Q: The target is the ATP-cone domain of the transcriptional repressor NrdR from Syntrophotalea carbinolica.

Target sequence: PLIIKKDARRQPFDRKKVIGGIQRACEKRPVSIATIEKIVDTLERQLQESGEREIESKIIGQAVMDALHDLDQVAYVRFASVYRQFKDINE

Starting minibinder: SKDKRIIKKIEKAAEKFAEILLKFLKKNGVSIKKMSKKQIKELRKELRKFARDFFKDDDDDDIDPDAMADFVLEVVLFFFQ

Backbone model:
Amino acid sequence: PLIIKKDARRQPFDRKKVIGGIQRACEKRPVSIATIEKIVDTLERQLQESGEREIESKIIGQAVMDALHDLDQVAYVRFASVYRQFKDINE
Amino acid sequence: SKDKRIIKKIEKAAEKFAEILLKFLKKNGVSIKKMSKKQIKELRKELRKFARDFFKDDDDDDIDPDAMADFVLEVVLFFFQ
């Protein structure tokens, strides 16, 4: 599926970027790369099964935060606090 | 307890990272989506400089300062550029 940025630009879903982002959020946390890859596989499958051809990037952000919330509180806070601060800047 | 301490520090750092971004955009007269590759490189250096100072006592525990700064920039570019 295509990811729609805030300015309506479109990019294909890039699993490597999503994995990398989650890895950085999980820096020095007890979260294996295998676990991260499973999260991204599940997300990718859910997007494909939704049938939506275009997905807003904020949907990806929320899905990542939901997954991290259940996985590791420090990783969750790292992602969520940064995302929320910069979302407010773009108001 | 250790996680609680580092969580509070991450939250405070996020506020400071946002402050640095806003000052950078104002100084350079640009928006996030209009930053050049050179400006992104300069912003990375400023974020890293702040992170190294802010997390210097914690870098051997739970936070790599450069990785944290790089992560901040990655979020900005992915969601807001």
């Amino acid at each position: 599926p295509l990811i729609i940025k805030k300015d309506a630009r479109r990019q294909p879903f890039d699993r490597k970027k999503v994995i990398g982002g989650i890895q950085r959020a999980c820096e020095k946390r007890p979260v294996s790369i295998a676990t991260i890859e499973k999260i991204v596989d599940t997300l990718e499958r859910q997007l494909q099964e939704s049938g939506e051809r275009e997905i807003e990037s904020k949907i990806i952000g929320q899905a990542v935060m939901d997954a991290l919330h259940d996985l590791d509180q420090v990783a969750y806070v790292r992602f969520a606090s940064v995302y929320r601060q910069f979302k407010d800047i773009n108001e | 307890s250790k996680d609680k301490r580092i969580i509070k520090k991450i939250e405070k750092a996020a506020e400071k990272f946002a402050e640095i971004l806003l000052k950078f955009l104002k100084k350079n007269g640009v928006s996030i989506k209009k930053m050049s590759k050179k400006q992104i490189k300069e912003l990375r250096k400023e974020l890293r400089k702040f992170a190294r100072d802010f997390f210097k006592d914690d870098d051997d525990d739970d936070i790599d300062p450069d990785a944290m700064a790089d992560f901040v920039l990655e979020v900005v570019l992915f969601f807001f550029q």

A: All structures and outcomes here are computed predictions, not measurements.

Q: In the binder's first helix, I7 rests against target Q73, V74 and V77, and I10 against target V77 and R78. How would you describe the impact of I7M+I10L on binding?

A: Positive, the predictions say. M7 keeps all three partners, while L10 touches only target R78. Flexible methionine may fit this patch better, though the pair cannot separate the contributions. This mutant becomes the reference.

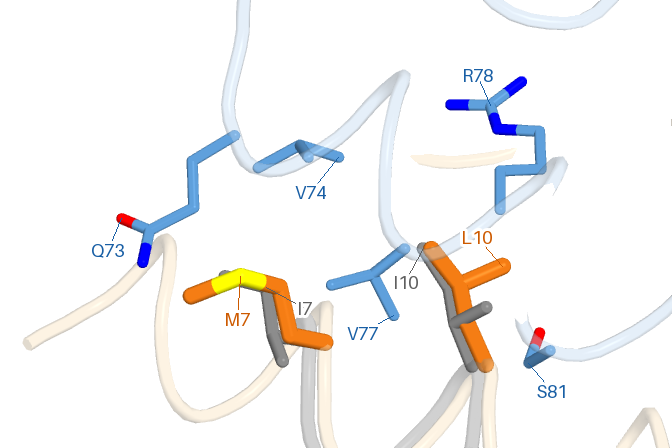
I7M+I10L beside target Q73, V74, V77 and R78, with old side chains gray, new ones orange and target residues blue. Throughout, dashed lines are the polar contacts of just the one model drawn; only those that persist from model to model count as bonds in the text.

Q: Binder D3 forms a salt bridge with target R29 and touches V74, while binder D61 grazes target K28. Would D3M+D61A be an upgrade?

A: No, a large predicted downgrade. M3 settles on target Q73, V74 and V77, partly displacing binder M7, and A61 gains a backbone hydrogen bond to target R78. The lost salt bridge and competition between methionines may both hurt.

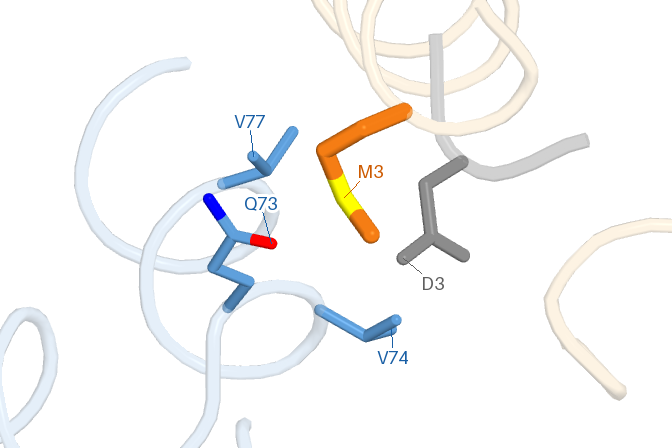
D3M near target Q73, V74 and V77, with the old binder overlaid on the new pose.

Q: Binder loop residue K33 touches target D7, and terminal Q81 has a backbone hydrogen bond to target R9. Is K33Y+Q81W going to bind worse?

A: Yes, worse, as modelled. W81 keeps that bond, and Y33 contacts target K6, D7 and N90, hydrogen bonding to the last. However, binder D3 loses its salt bridge, so the local gains may come at the first helix's expense.

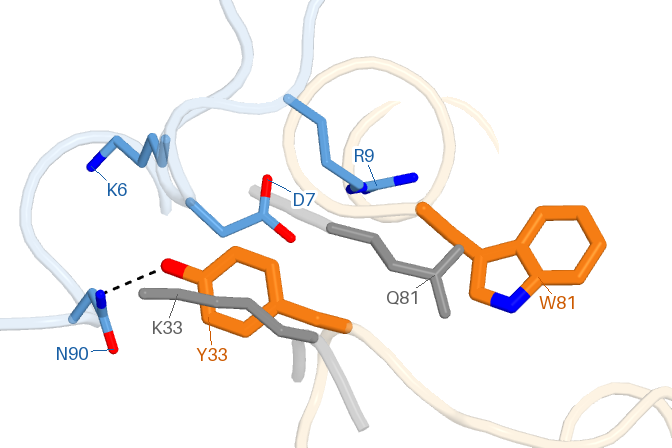
K33Y+Q81W with target K6, D7, R9 and N90.

Q: Binder M7 covers target Q73, V74 and V77, and binder Q81 bonds to target R9. Does M7W+Q81Y compromise recognition?

A: Yes, predicted recognition suffers badly, and no reliable bound arrangement emerges. Tryptophan may be too bulky for that patch, but the tyrosine could share the blame.

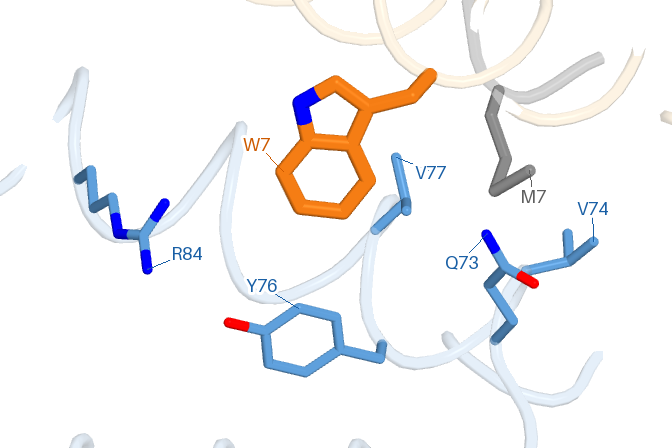
M7W beside target Q73, V74, Y76, V77 and R84.

Q: Binder I63, in a loop, has no lasting target contact, while F71 in the third helix nestles among target R24, A25, R78, F79 and V82. Does I63D+F71D cost us anything?

A: Yes, a great deal of predicted binding, and the binder's placement becomes uncertain. Aspartate at 71 probably puts a charge where the ring covered nonpolar surface, although I63D may also unsettle the loop.

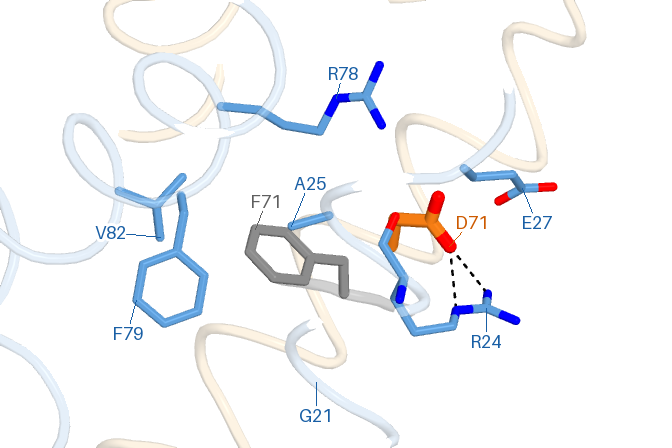
F71D among target R24, A25, R78, F79 and V82.

Q: In the first helix, binder A14 faces target S81 and V82, and binder A18 faces target Q85 and F86. What is the impact of A14L+A18F?

A: Strongly negative, by prediction, with no trustworthy pose. Enlarging both alanines may stop the helix from lying close to the target.

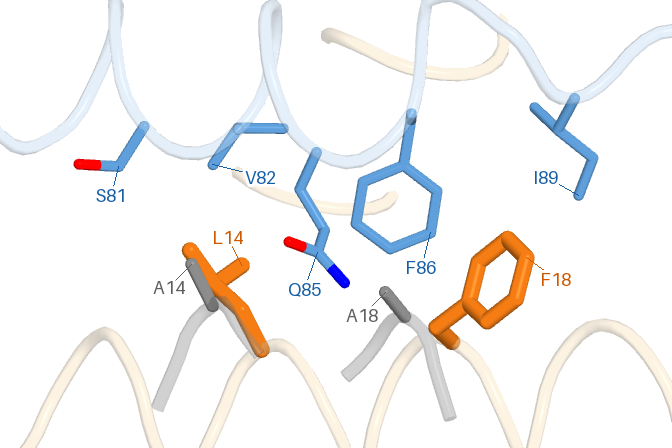
A14L+A18F facing target S81, V82, Q85, F86 and I89.

Q: Binder L10 leans on target R78. Suppose someone restored isoleucine with L10I. Would that be an upgrade?

A: No, more of a wash in the predictions. I10 regains target V77 to no clear benefit. Either isomer serves, suggesting that I7M supplies the earlier gain. The reference keeps L10.

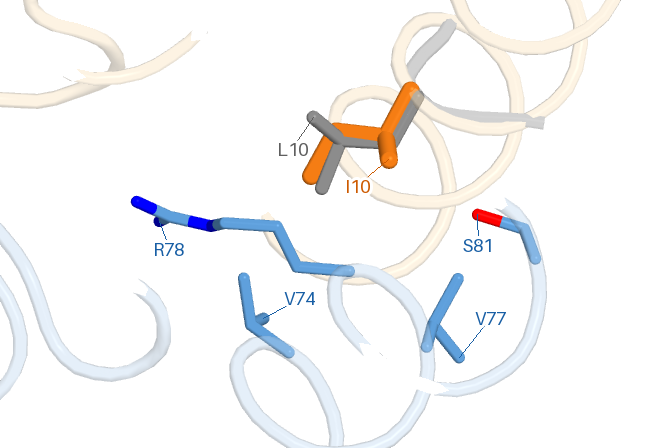
L10I beside target V74, V77, R78 and S81.

Q: Binder A18 touches target Q85 and F86. Binder F78, in the third helix, lies against target K17 and has a backbone hydrogen bond to target K5. Will A18M+F78V bind worse?

A: Yes, slightly weaker binding is expected. M18 additionally reaches target I89, while V78 keeps the backbone bond but leaves K17. Binder F79 also loses target S57, so the losses may narrowly outweigh the gains.

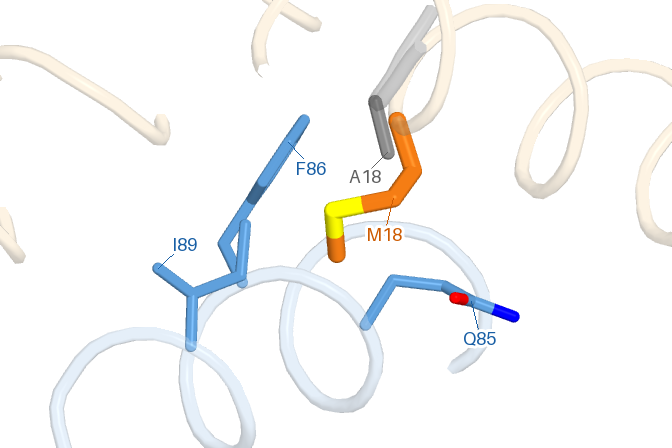
A18M with target Q85, F86 and I89.

Q: Binder M7 spans target Q73, V74 and V77, and L22, farther along the binder's first helix, meets target I89. Does M7A+L22K compromise recognition?

A: No, predicted recognition is about unchanged. A7 retains only V77, but binder I6 picks up V74, and K22 still touches I89. One mutation could be offsetting the other. Neither is kept.

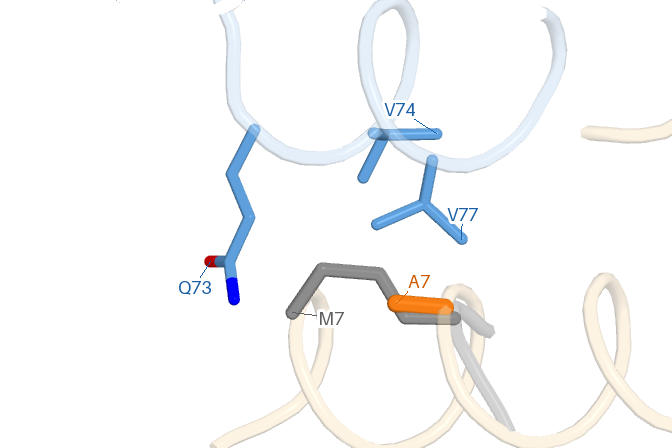
M7A near target Q73, V74 and V77.

Q: With binder M7 on that same patch and F78 contacting target K5 and K17, does M7I+F78K cost us anything?

A: Yes, computed binding falls sharply. I7 misses target V74, K78 loses the backbone bond and sits near target R24, and binder F79 loses target S57, G61 and Y83. Charge repulsion plausibly compounds the loss of methionine.

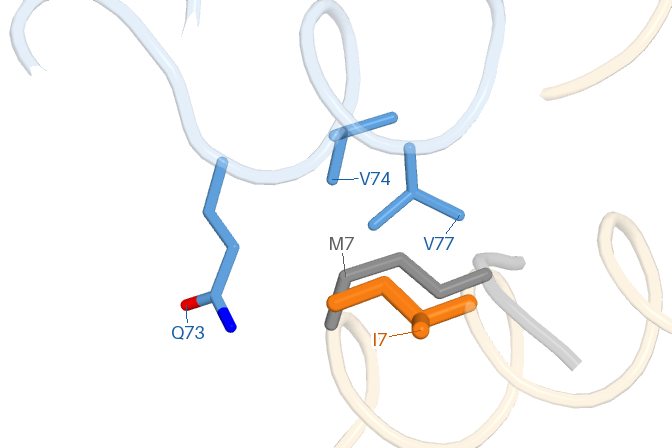
M7I near target Q73, V74 and V77.

Q: Binder V72, in the third helix, contacts target V82 and F86, and binder Q81 bonds to target R9. How would you describe the impact of V72A+Q81N?

A: Negligible, as predicted here. A72 keeps only F86, while N81 makes backbone hydrogen bonds to target K5 and R9. Extra packing by binder F17 and V75 may compensate for the smaller side chain. The reference stands.

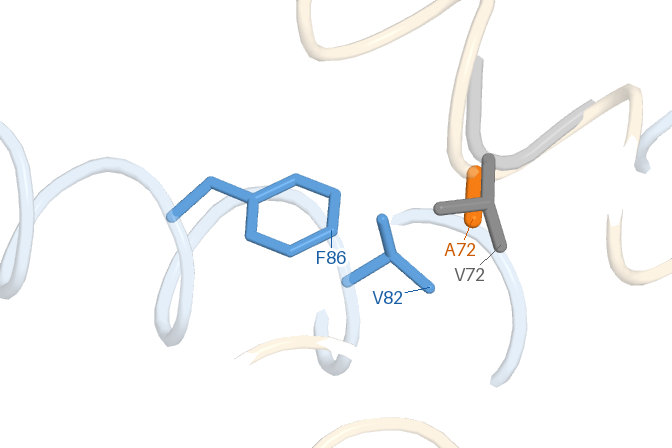
V72A with target V82 and F86.

Q: Binder F78 has its ring against target K17 and a backbone bond to target K5. Would F78E be an upgrade?

A: No, predicted binding is about even, so F78 stays. E78 keeps the backbone bond and forms salt bridges with both lysines. These may only repay the lost ring packing and the cost of stripping water from the charges.

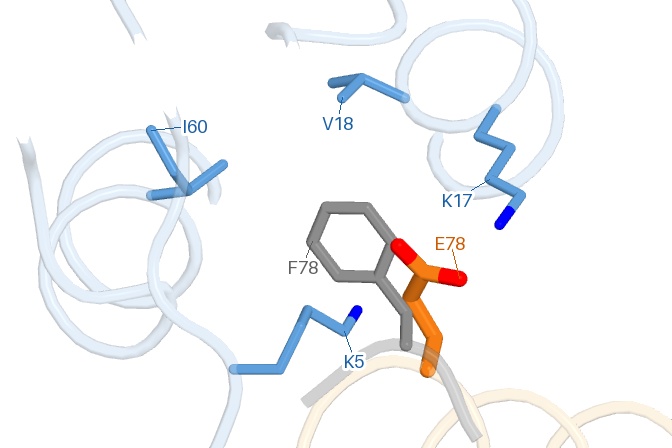
F78E among target K5, K17, V18 and I60.

Q: Returning to binder M7, on target Q73, V74 and V77, is M7A alone going to bind worse?

A: Probably, though the prediction leaves some doubt. A7 again reaches only V77, presumably leaving the patch less covered. This hints that L22K was compensating in the earlier pair.

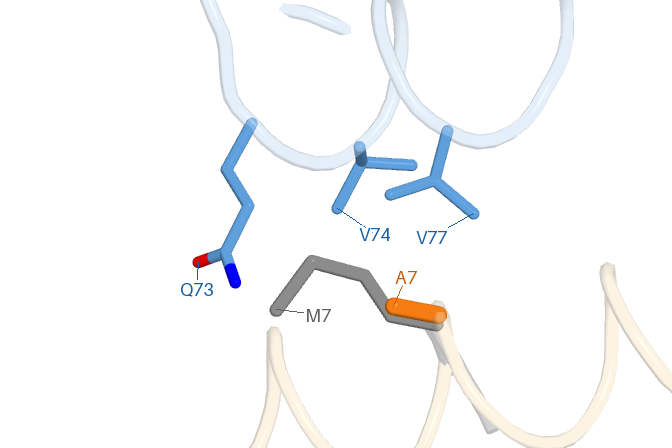
M7A facing target Q73, V74 and V77.

Q: Binder D61 brushes target K28, while F80, ending the third helix, sits among target Y83, F86, K87 and N90. Does D61A+F80K compromise recognition?

A: Yes, severely in the predictions, which yield no dependable pose. Lysine would remove aromatic packing and bring positive charge near target K87. Still, D61A appears in two poor mutants and cannot be cleared.

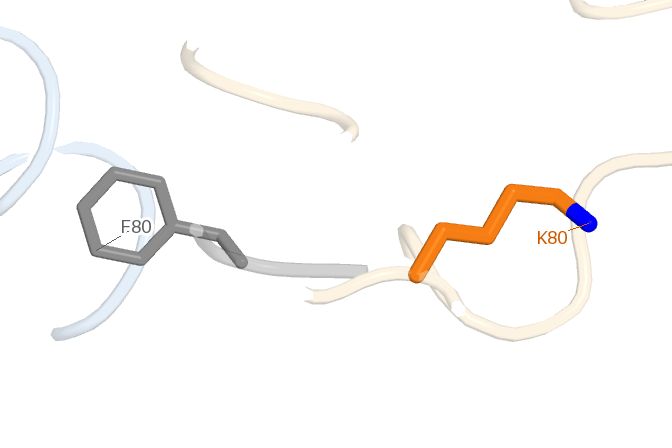
F80K with the old binder overlaid on the new pose and no target residue near enough to draw.

Q: Binder loop residue D64 lies near the like-charged target E27, and binder E74 packs and forms a salt bridge with target R24. Does D64Q+E74Y cost us anything?

A: Yes, a large loss of binding is predicted, and the pose is unresolved. Breaking the R24 pairing may outweigh any relief from repulsion, though neither mutation is isolated.

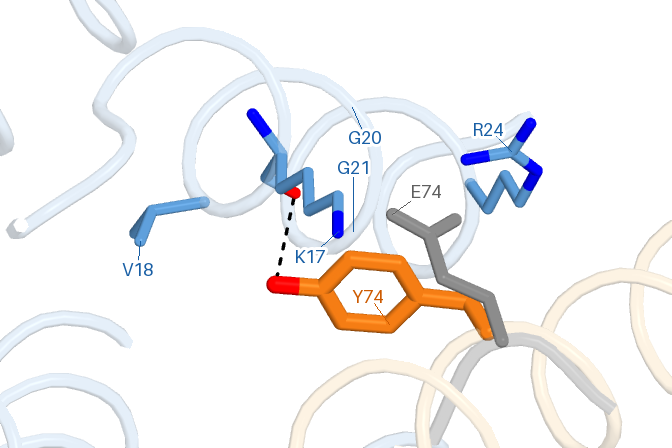
E74Y beside target K17, G20, G21 and R24.

Q: In the third helix, binder A67 just reaches target E27, and binder M68 rests on target R78. What is the impact of A67K+M68Q?

A: Positive, as computed. K67 forms a salt bridge with E27, Q68 adds a hydrogen bond to R78, and binder D64 no longer sits close to E27. Polar partners seem to suit these charged target residues. This mutant becomes the reference.

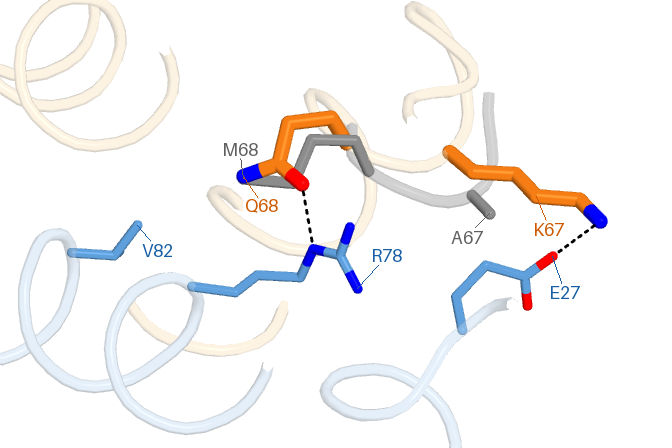
A67K+M68Q with target E27, R78 and V82.

Q: Binder V72 sits against target V82 and F86. Suppose someone swapped in V72W. Would that be an upgrade?

A: No, a steep downgrade in modelled binding. W72 keeps both partners, but binder E11, A14 and D61 lose contacts with target V77, S81 and K28, respectively. Since alanine is tolerated here, the large ring probably wedges the surfaces apart.

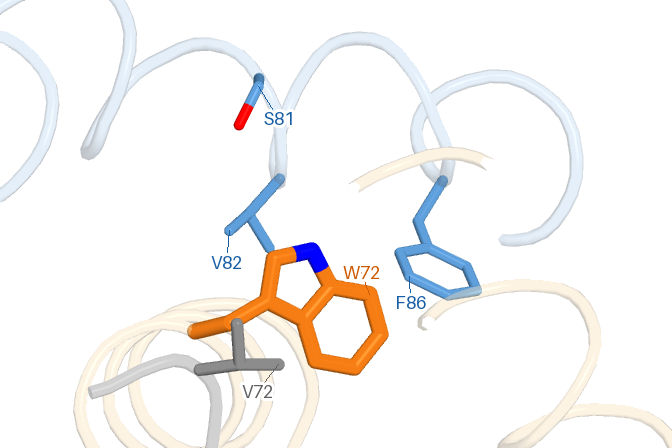
V72W against target S81, V82 and F86.

Q: Binder L22 lies against target I89. Is L22R going to bind worse?

A: No, it is predicted to bind better, and becomes the reference. R22 only skims I89, which binder L21 now covers. Binder L77 gains a backbone hydrogen bond to target K6, and binder F78 trades target K17 for I4. Arginine's own contacts don't explain the gain, which may reflect a small repositioning.

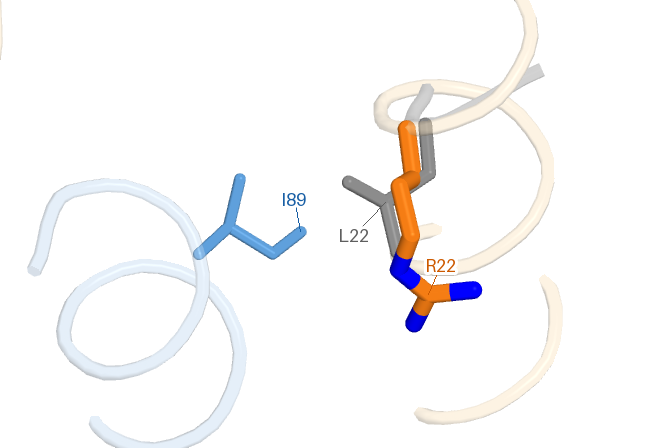
L22R beside target I89.

Q: Binder I6, in the first helix, grazes target V74, and binder V72 still touches target V82 and F86. Does I6L+V72A compromise recognition?

A: No, predicted recognition holds about level. L6 only brushes target R29, and A72 retains both partners, again suggesting that a small side chain suffices at 72. Neither mutation is kept.

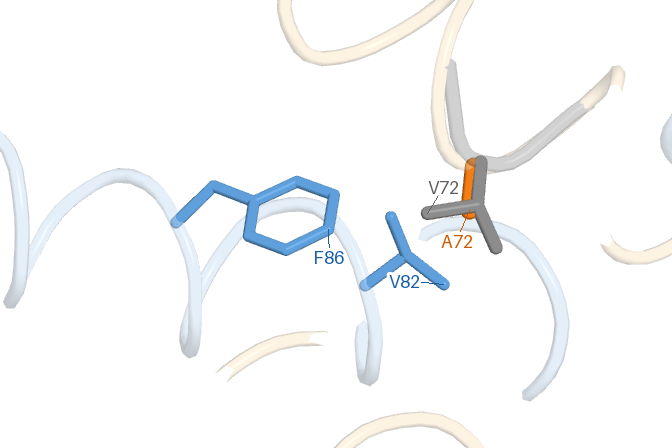
V72A facing target V82 and F86.

Q: Which design comes out best overall?

A: The one carrying I7M+I10L+L22R+A67K+M68Q. Its interface is confidently modelled, and it is predicted to bind far better than the start.

Final sequence: SKDKRIMKKLEKAAEKFAEILRKFLKKNGVSIKKMSKKQIKELRKELRKFARDFFKDDDDDDIDPDKQADFVLEVVLFFFQ

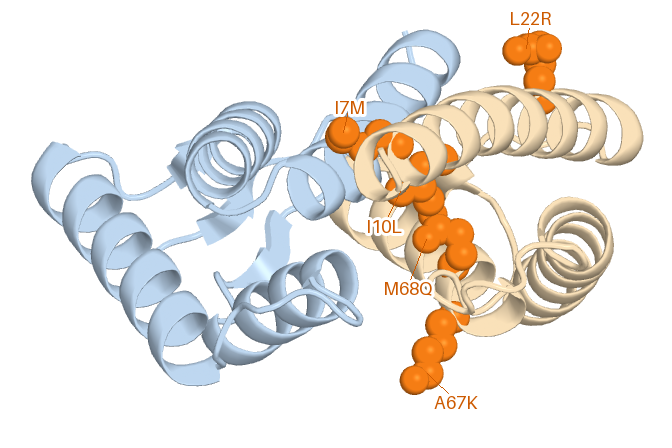
The final complex, with the target pale blue, the binder pale orange and side chains that differ from the start as orange spheres.

Q: What does this target want from a binder?

A: The predictions favor a nonpolar face on the third helix, with binder F71, V75, F79 and F80 covering the surface around target F79, V82, Y83 and F86. On the first helix, they favor methionine at 7, leucine or isoleucine at 10, small residues at 14 and perhaps 18, and arginine at 22.

Around that core they favor matched polar partners: binder D3 with target R29, binder K67 with target E27, binder Q68 with target R78, and binder E74 with target R24.

They disfavor bulk at binder position 72, where valine or alanine fits. Paired mutations argue, less directly, against tryptophan at 7, charges at 71 or 80, lysine at 78, and giving up the salt bridges at 3 and 74.